Mutations in a minibinder against an endodeoxyribonuclease resolvase

The starting design is a 71-residue minibinder whose strands and helix lie against a largely helical surface of its target, an endodeoxyribonuclease resolvase. Every structure and effect described here is a computed prediction, with no input from binding experiments.

Target sequence: MNRLVIAGTIPSVNHMYRNVYVKGRAIKVYSAKARKWFDEAVIQATEWRLQNKWQTSKDKVIVKIWFYYPNAIKRDTHNGLKILLDALEDARIYENDKTALPHVMDYVIDRRRPRVEIELERYE

Starting design: DEDPARVRIYIDRRDPNDLIFIVKNLKTGKSIEARRKGPKKTVSMYFPDKKKYKRMPLAEAMEKMYEYVLR

Binder I9, I11, F21 and M62 surround target I43. Along the binder's helix, L58 meets target V42, A59 meets A91 and R92, and Y66 meets L50. Binder R13, R36 and E63 form salt bridges with target E40, D39 and R49, respectively. Each design below mutates the incumbent, the best binder so far, and is compared with it.

1. R8Q/I11V/R36G/Y66L changes R8, which has no steady contact, and the partners of target I43, D39 and L50. The set is predicted to be harmful, and no reliable pose emerges. Shrinking several contacting side chains at once may leave too little to anchor the binder.

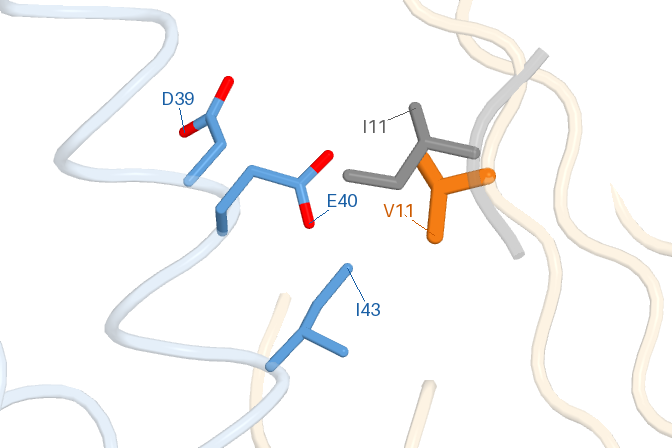
I11V overlaid on the earlier pose near target D39, E40 and I43, with the old side chain gray, the new one orange and target residues blue. Dashes in these pictures mark polar contacts in a single prediction; the discussion ignores those that don't recur across predictions.

2. P39L/M62L replaces a loop proline without steady contacts and the helix methionine lying on target I43 and T46. The pair is predicted to be very helpful and becomes the incumbent. L62 keeps both partners, while L39 gains none. Binder I9 adds a backbone hydrogen bond to target E47, and I11 reaches D39. The less flexible leucine may seat the helix better, though neither mutation is tested alone.

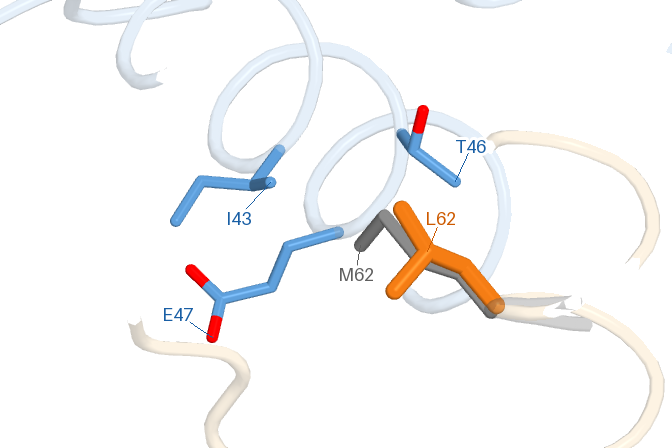
M62L beside target I43, T46 and E47.

3. I9E/R36S/L39M/E63L alters loop residue L39, the strand residue on target I43 and E47, and the salt bridges to D39 and R49. The combination is predicted to be very harmful, leaving the pose uncertain. A carboxylate probably suits neither hydrophobic I43 nor acidic E47, and serine and leucine cannot pair charges.

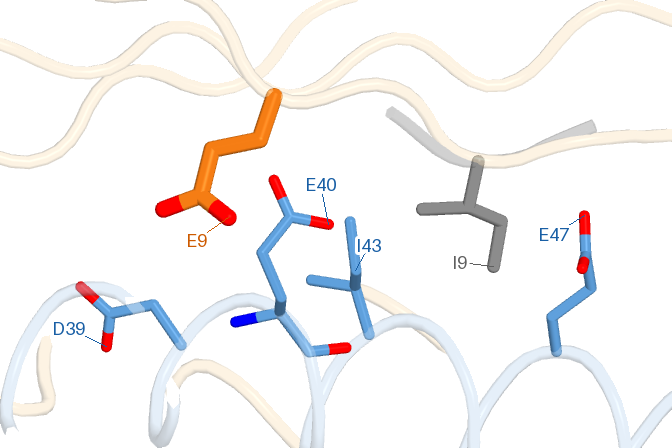
I9E overlaid on the earlier pose near target D39, E40, I43 and E47.

4. In R8E/I11V/R36K/E60D, R8 originally grazes target E47 and Q51, I11 rests on D39 and I43, R36 pairs with D39, and E60 has no steady partner. The predicted effect is harmful. The new lysine retains the bridge and D60 gains one to target R92, but V11 loses D39 and binder I9 loses I43 and its hydrogen bond. Looser strand packing may outweigh the added charge pair.

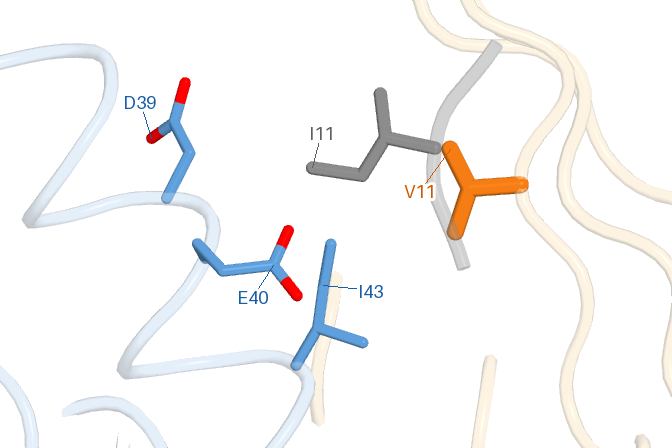
I11V beside target D39, E40 and I43.

5. E2Y/P57S changes two loop residues with no steady hold on the target. It is predicted to be very harmful. Neither replacement makes contact, and binder I9 loses its hydrogen bond to target E47, which hardly explains so large an effect.

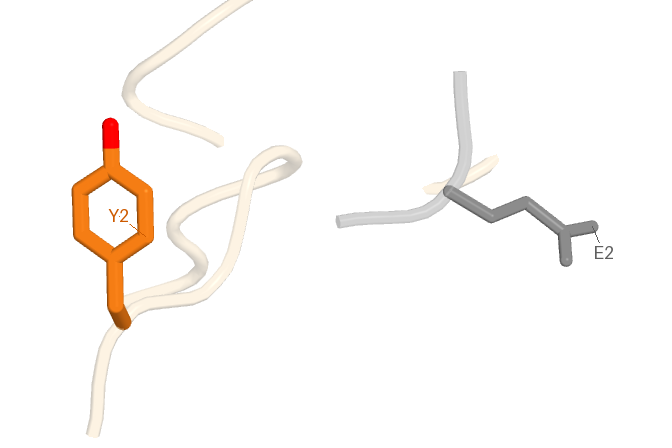
E2Y, with the old binder overlaid on the new pose and no target residue near enough to draw.

6. A5L/R8Y/A59S/L62K mutates two strand residues skimming target Q51, plus the helix contacts with A91, I43 and T46. These mutations are predicted to be very harmful, and the binder finds no dependable placement. Burying a lysine charge against target I43 is a plausible cause.

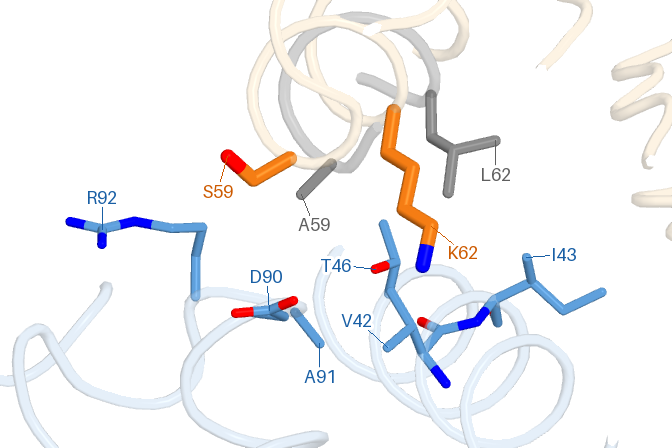
L62K/A59S overlaid on the earlier pose near target V42, I43, T46, D90, A91 and R92.

7. A5I/R13G/L19S/L58W replaces light contacts with target Q51 and D39, the arginine holding K36 and E40, and the leucine on V42. The result is predicted to be very harmful. The pose shifts, G13 and S19 lose touch, and W58 spans target V42 and D90. The bulky ring may displace a binder already deprived of its loop anchor.

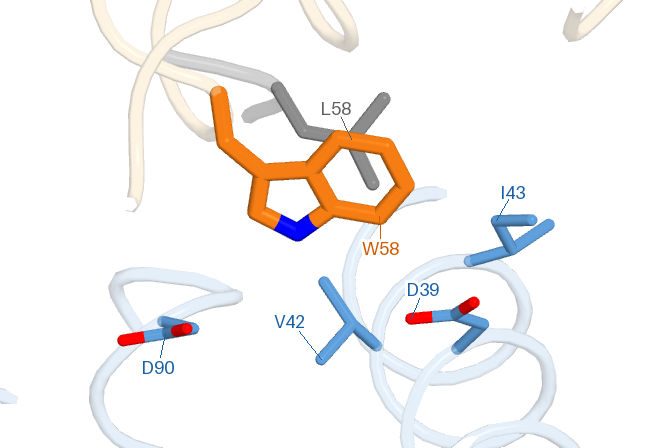
L58W beside target D39, V42, I43 and D90.

8. R36N/E63L removes the charges pairing with target D39 and R49; E63 also rests on L50. This pair is predicted to be very harmful, with no convincing pose. As in design 3, both bridges go together, suggesting that at least one matters.

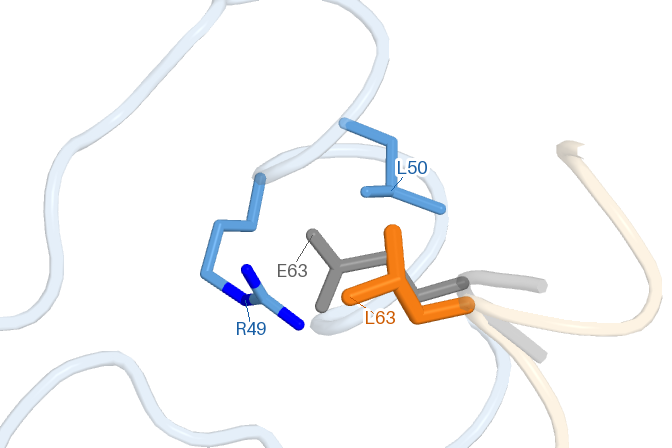
E63L beside target R49 and L50.

9. P4E/Y66K changes a proline that contacts target Q51, partly through a backbone hydrogen bond, and the tyrosine covering L50 and Q51. The change is predicted to be harmful. E4 loses contact and K66 only brushes L50, probably because lysine lacks a broad face to cover that leucine.

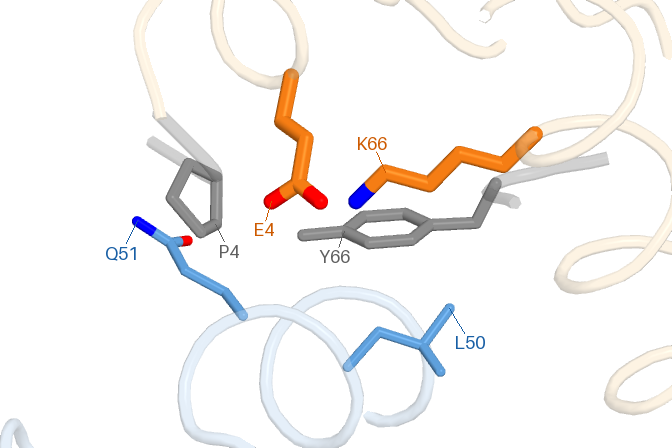
Y66K/P4E beside target L50 and Q51.

10. V7I/Y10F alters strand residues in faint contact with target E47 and Q51, and with I43, respectively. The prediction is that it is harmful. I7 still grazes E47, F10 has no steady partner, and binder I9 loses its hydrogen bond, perhaps through a small strand displacement.

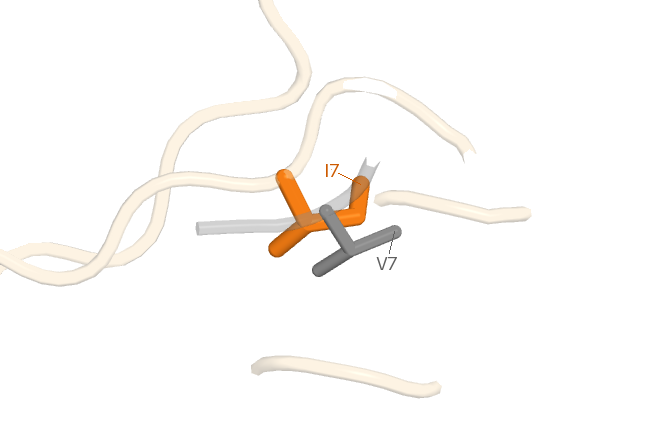
V7I, with no target residue near enough to draw.

11. Y10F/I11R mutates the tyrosine grazing target I43 and the isoleucine on D39 and I43. Together they are predicted to be very harmful. The binder shifts, R11 merely skims target K36, and binder I9 leaves E47. Arginine may be too long here, despite the nearby acids.

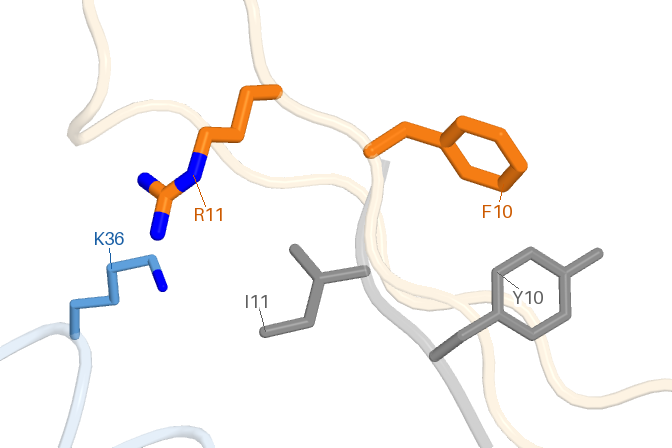
I11R/Y10F near target K36, with the old binder overlaid on the new pose.

12. I9A/Y10L/R13K/F21Y changes three residues bordering target I43 and the arginine on K36 and E40. The set is predicted to be very harmful and yields no trustworthy pose. Truncating I9 and adding a hydroxyl at position 21 probably weaken the hydrophobic cover of I43.

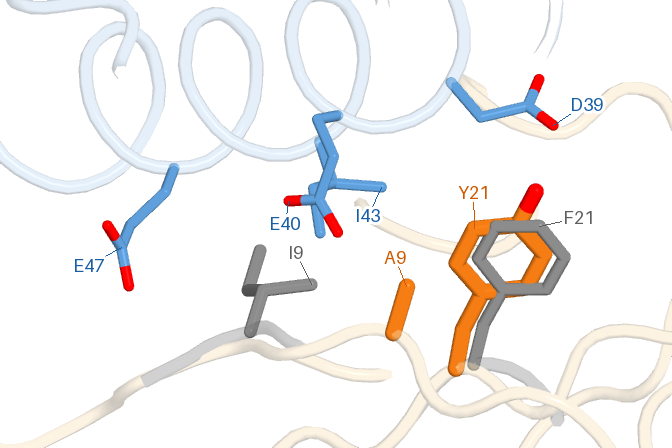
I9A/F21Y overlaid on the earlier pose near target D39, E40, I43 and E47.

13. R13K/L62M swaps the arginine on target K36 and E40 and restores methionine over I43 and T46. It is predicted to be harmful. M62 extends to target E47, but K13 loses the E40 bridge and the hydrogen bond to the K36 backbone. The binder contacts gained in design 2 also vanish, consistent with a preference for leucine at 62.

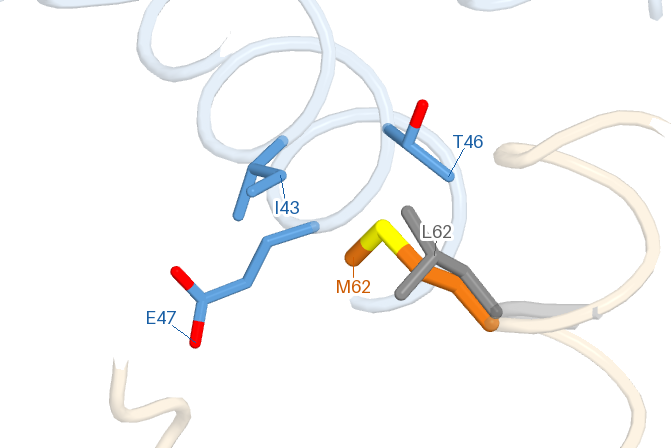
L62M beside target I43, T46 and E47.

14. V7H/A59Y/L62F/Y66M replaces a faint contact with target E47 and Q51 and the helix residues on A91, I43, T46 and L50. The outcome is predicted to be harmful. H7 hydrogen-bonds to target E47, Y59 meets T46, D90 and R92, and F62 adds E47, but M66 and binder I9 give up L50 and E47, respectively. The new rings may prop the helix away.

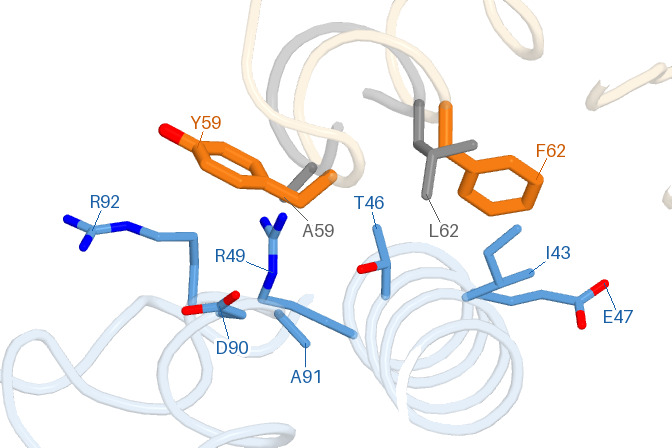
A59Y/L62F beside target I43, T46, E47, R49, D90, A91 and R92.

15. R13Q/L39T changes the arginine on target K36 and E40 and a leucine without steady contacts. The pair is predicted to be harmless, leaving things about level, and the incumbent stays. Q13 keeps its hydrogen bond to the K36 backbone and T39 meets target R35, although some helix packing is lost. The E40 bridge appears dispensable here.

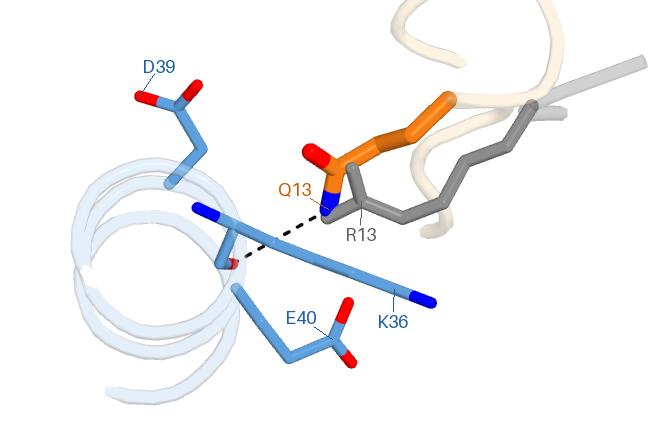
R13Q near target K36, D39 and E40.

16. I11V/A59F trims the residue on target D39 and I43 and enlarges the one on A91. These changes are predicted to be very harmful. V11 keeps only I43 and F59 meets target R92, while binder L58, L62 and E63 lose V42, I43 and L50, respectively. Again, a ring at 59 may lift the helix.

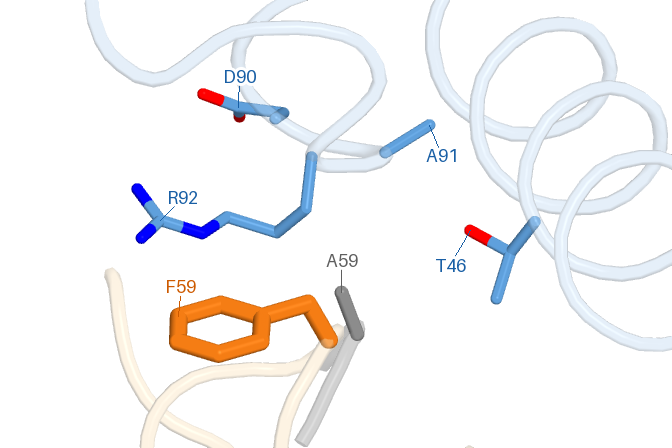
A59F beside target T46, D90, A91 and R92.

17. D3R/R36K/K40G/E63D mutates two loop residues without steady contacts, the partner of target R49, and an arginine that pairs with D39 but lies near the like-charged R35. The set is predicted to be helpful and is carried forward. D63 retains its bridge, while the new lysine has no steady partner. Binder R8 now pairs with target E47, I9 reaches T46 and I11 reaches E40, although I9's hydrogen bond is lost. Reduced repulsion from target R35 may contribute, but R36K also appears in the harmful design 4.

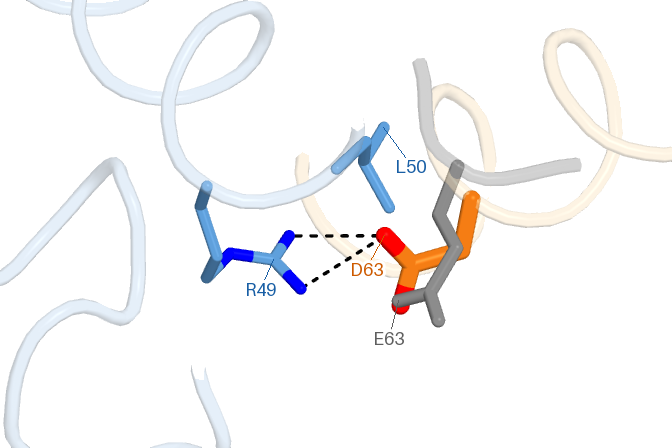
E63D beside target R49 and L50.

18. L58N/A59V/L62F/Y66F alters the helix residues facing target V42, R92, T46 and L50, respectively. The combination is predicted to be very harmful, and no clear pose remains. A polar group beside V42 and extra bulk at 59 and 62 probably spoil the fit.

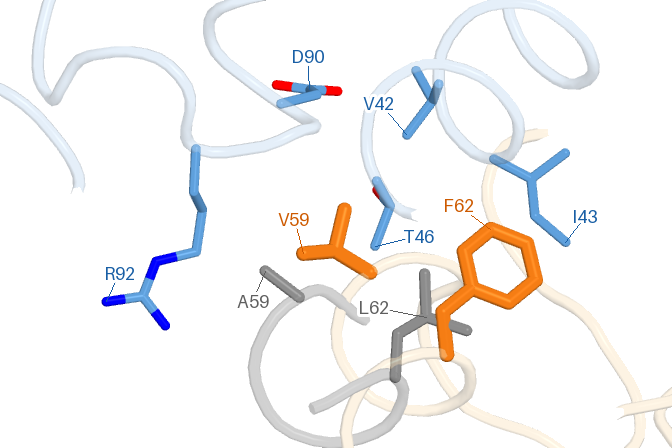
L62F/A59V overlaid on the earlier pose near target V42, I43, T46, D90 and R92.

19. I11T/D15N/L58I/L70H changes the isoleucine on target D39, E40 and I43, the leucine grazing V42, and two residues without steady contacts. It is predicted to be helpful and becomes the incumbent. The pose shifts: T11 only brushes target K36, I58 covers D39, V42 and I43, and the backbones of binder A5 and V7 hydrogen-bond to target Q51 and E47. Better packing at 58 may compensate for the contacts surrendered at 11 and the lost R8 bridge.

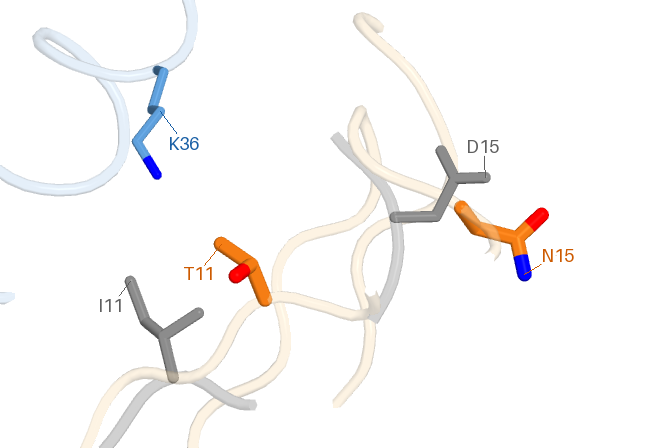
I11T/D15N near target K36, with the old binder overlaid on the new pose.

Design 19, which also carries the mutations of designs 2 and 17, is the best overall. It is predicted to be a large improvement on the start, with a confidently modelled interface.

Final design: DERPARVRIYTDRRNPNDLIFIVKNLKTGKSIEARKKGLGKTVSMYFPDKKKYKRMPIAEALDKMYEYVHR

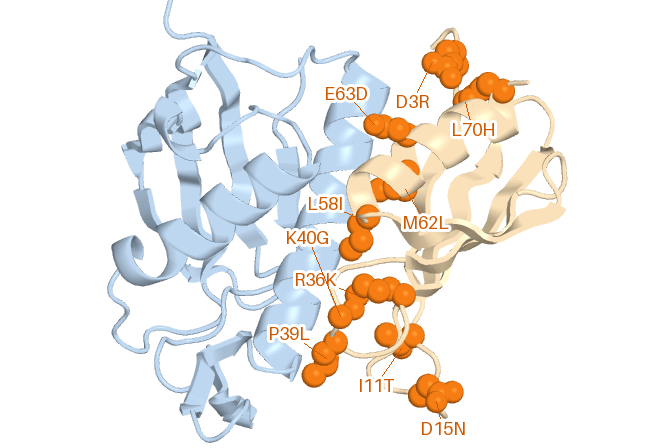
The final complex, with the target pale blue, the binder pale orange and side chains differing from the start as orange spheres.

The predictions favor a hydrophobic cluster around target I43, supplied by binder V7, I9, L19, F21, I58 and L62. Along the helix they favor an aliphatic residue at 58, alanine at 59, leucine at 62 and tyrosine at 66 over target L50. At the rim, the best model has an acid at binder position 63 for target R49, a base at 36 for target D39, L39 against target A32 and R35, and strand backbone hydrogen bonds to target E47 and Q51.

The predictions disfavor charges at binder positions 9, 62 and 66, aromatic rings at 58, 59 and 62, and neutralizing 36 and 63 together. Because mutations always come in groups, these preferences are inferences from recurring patterns.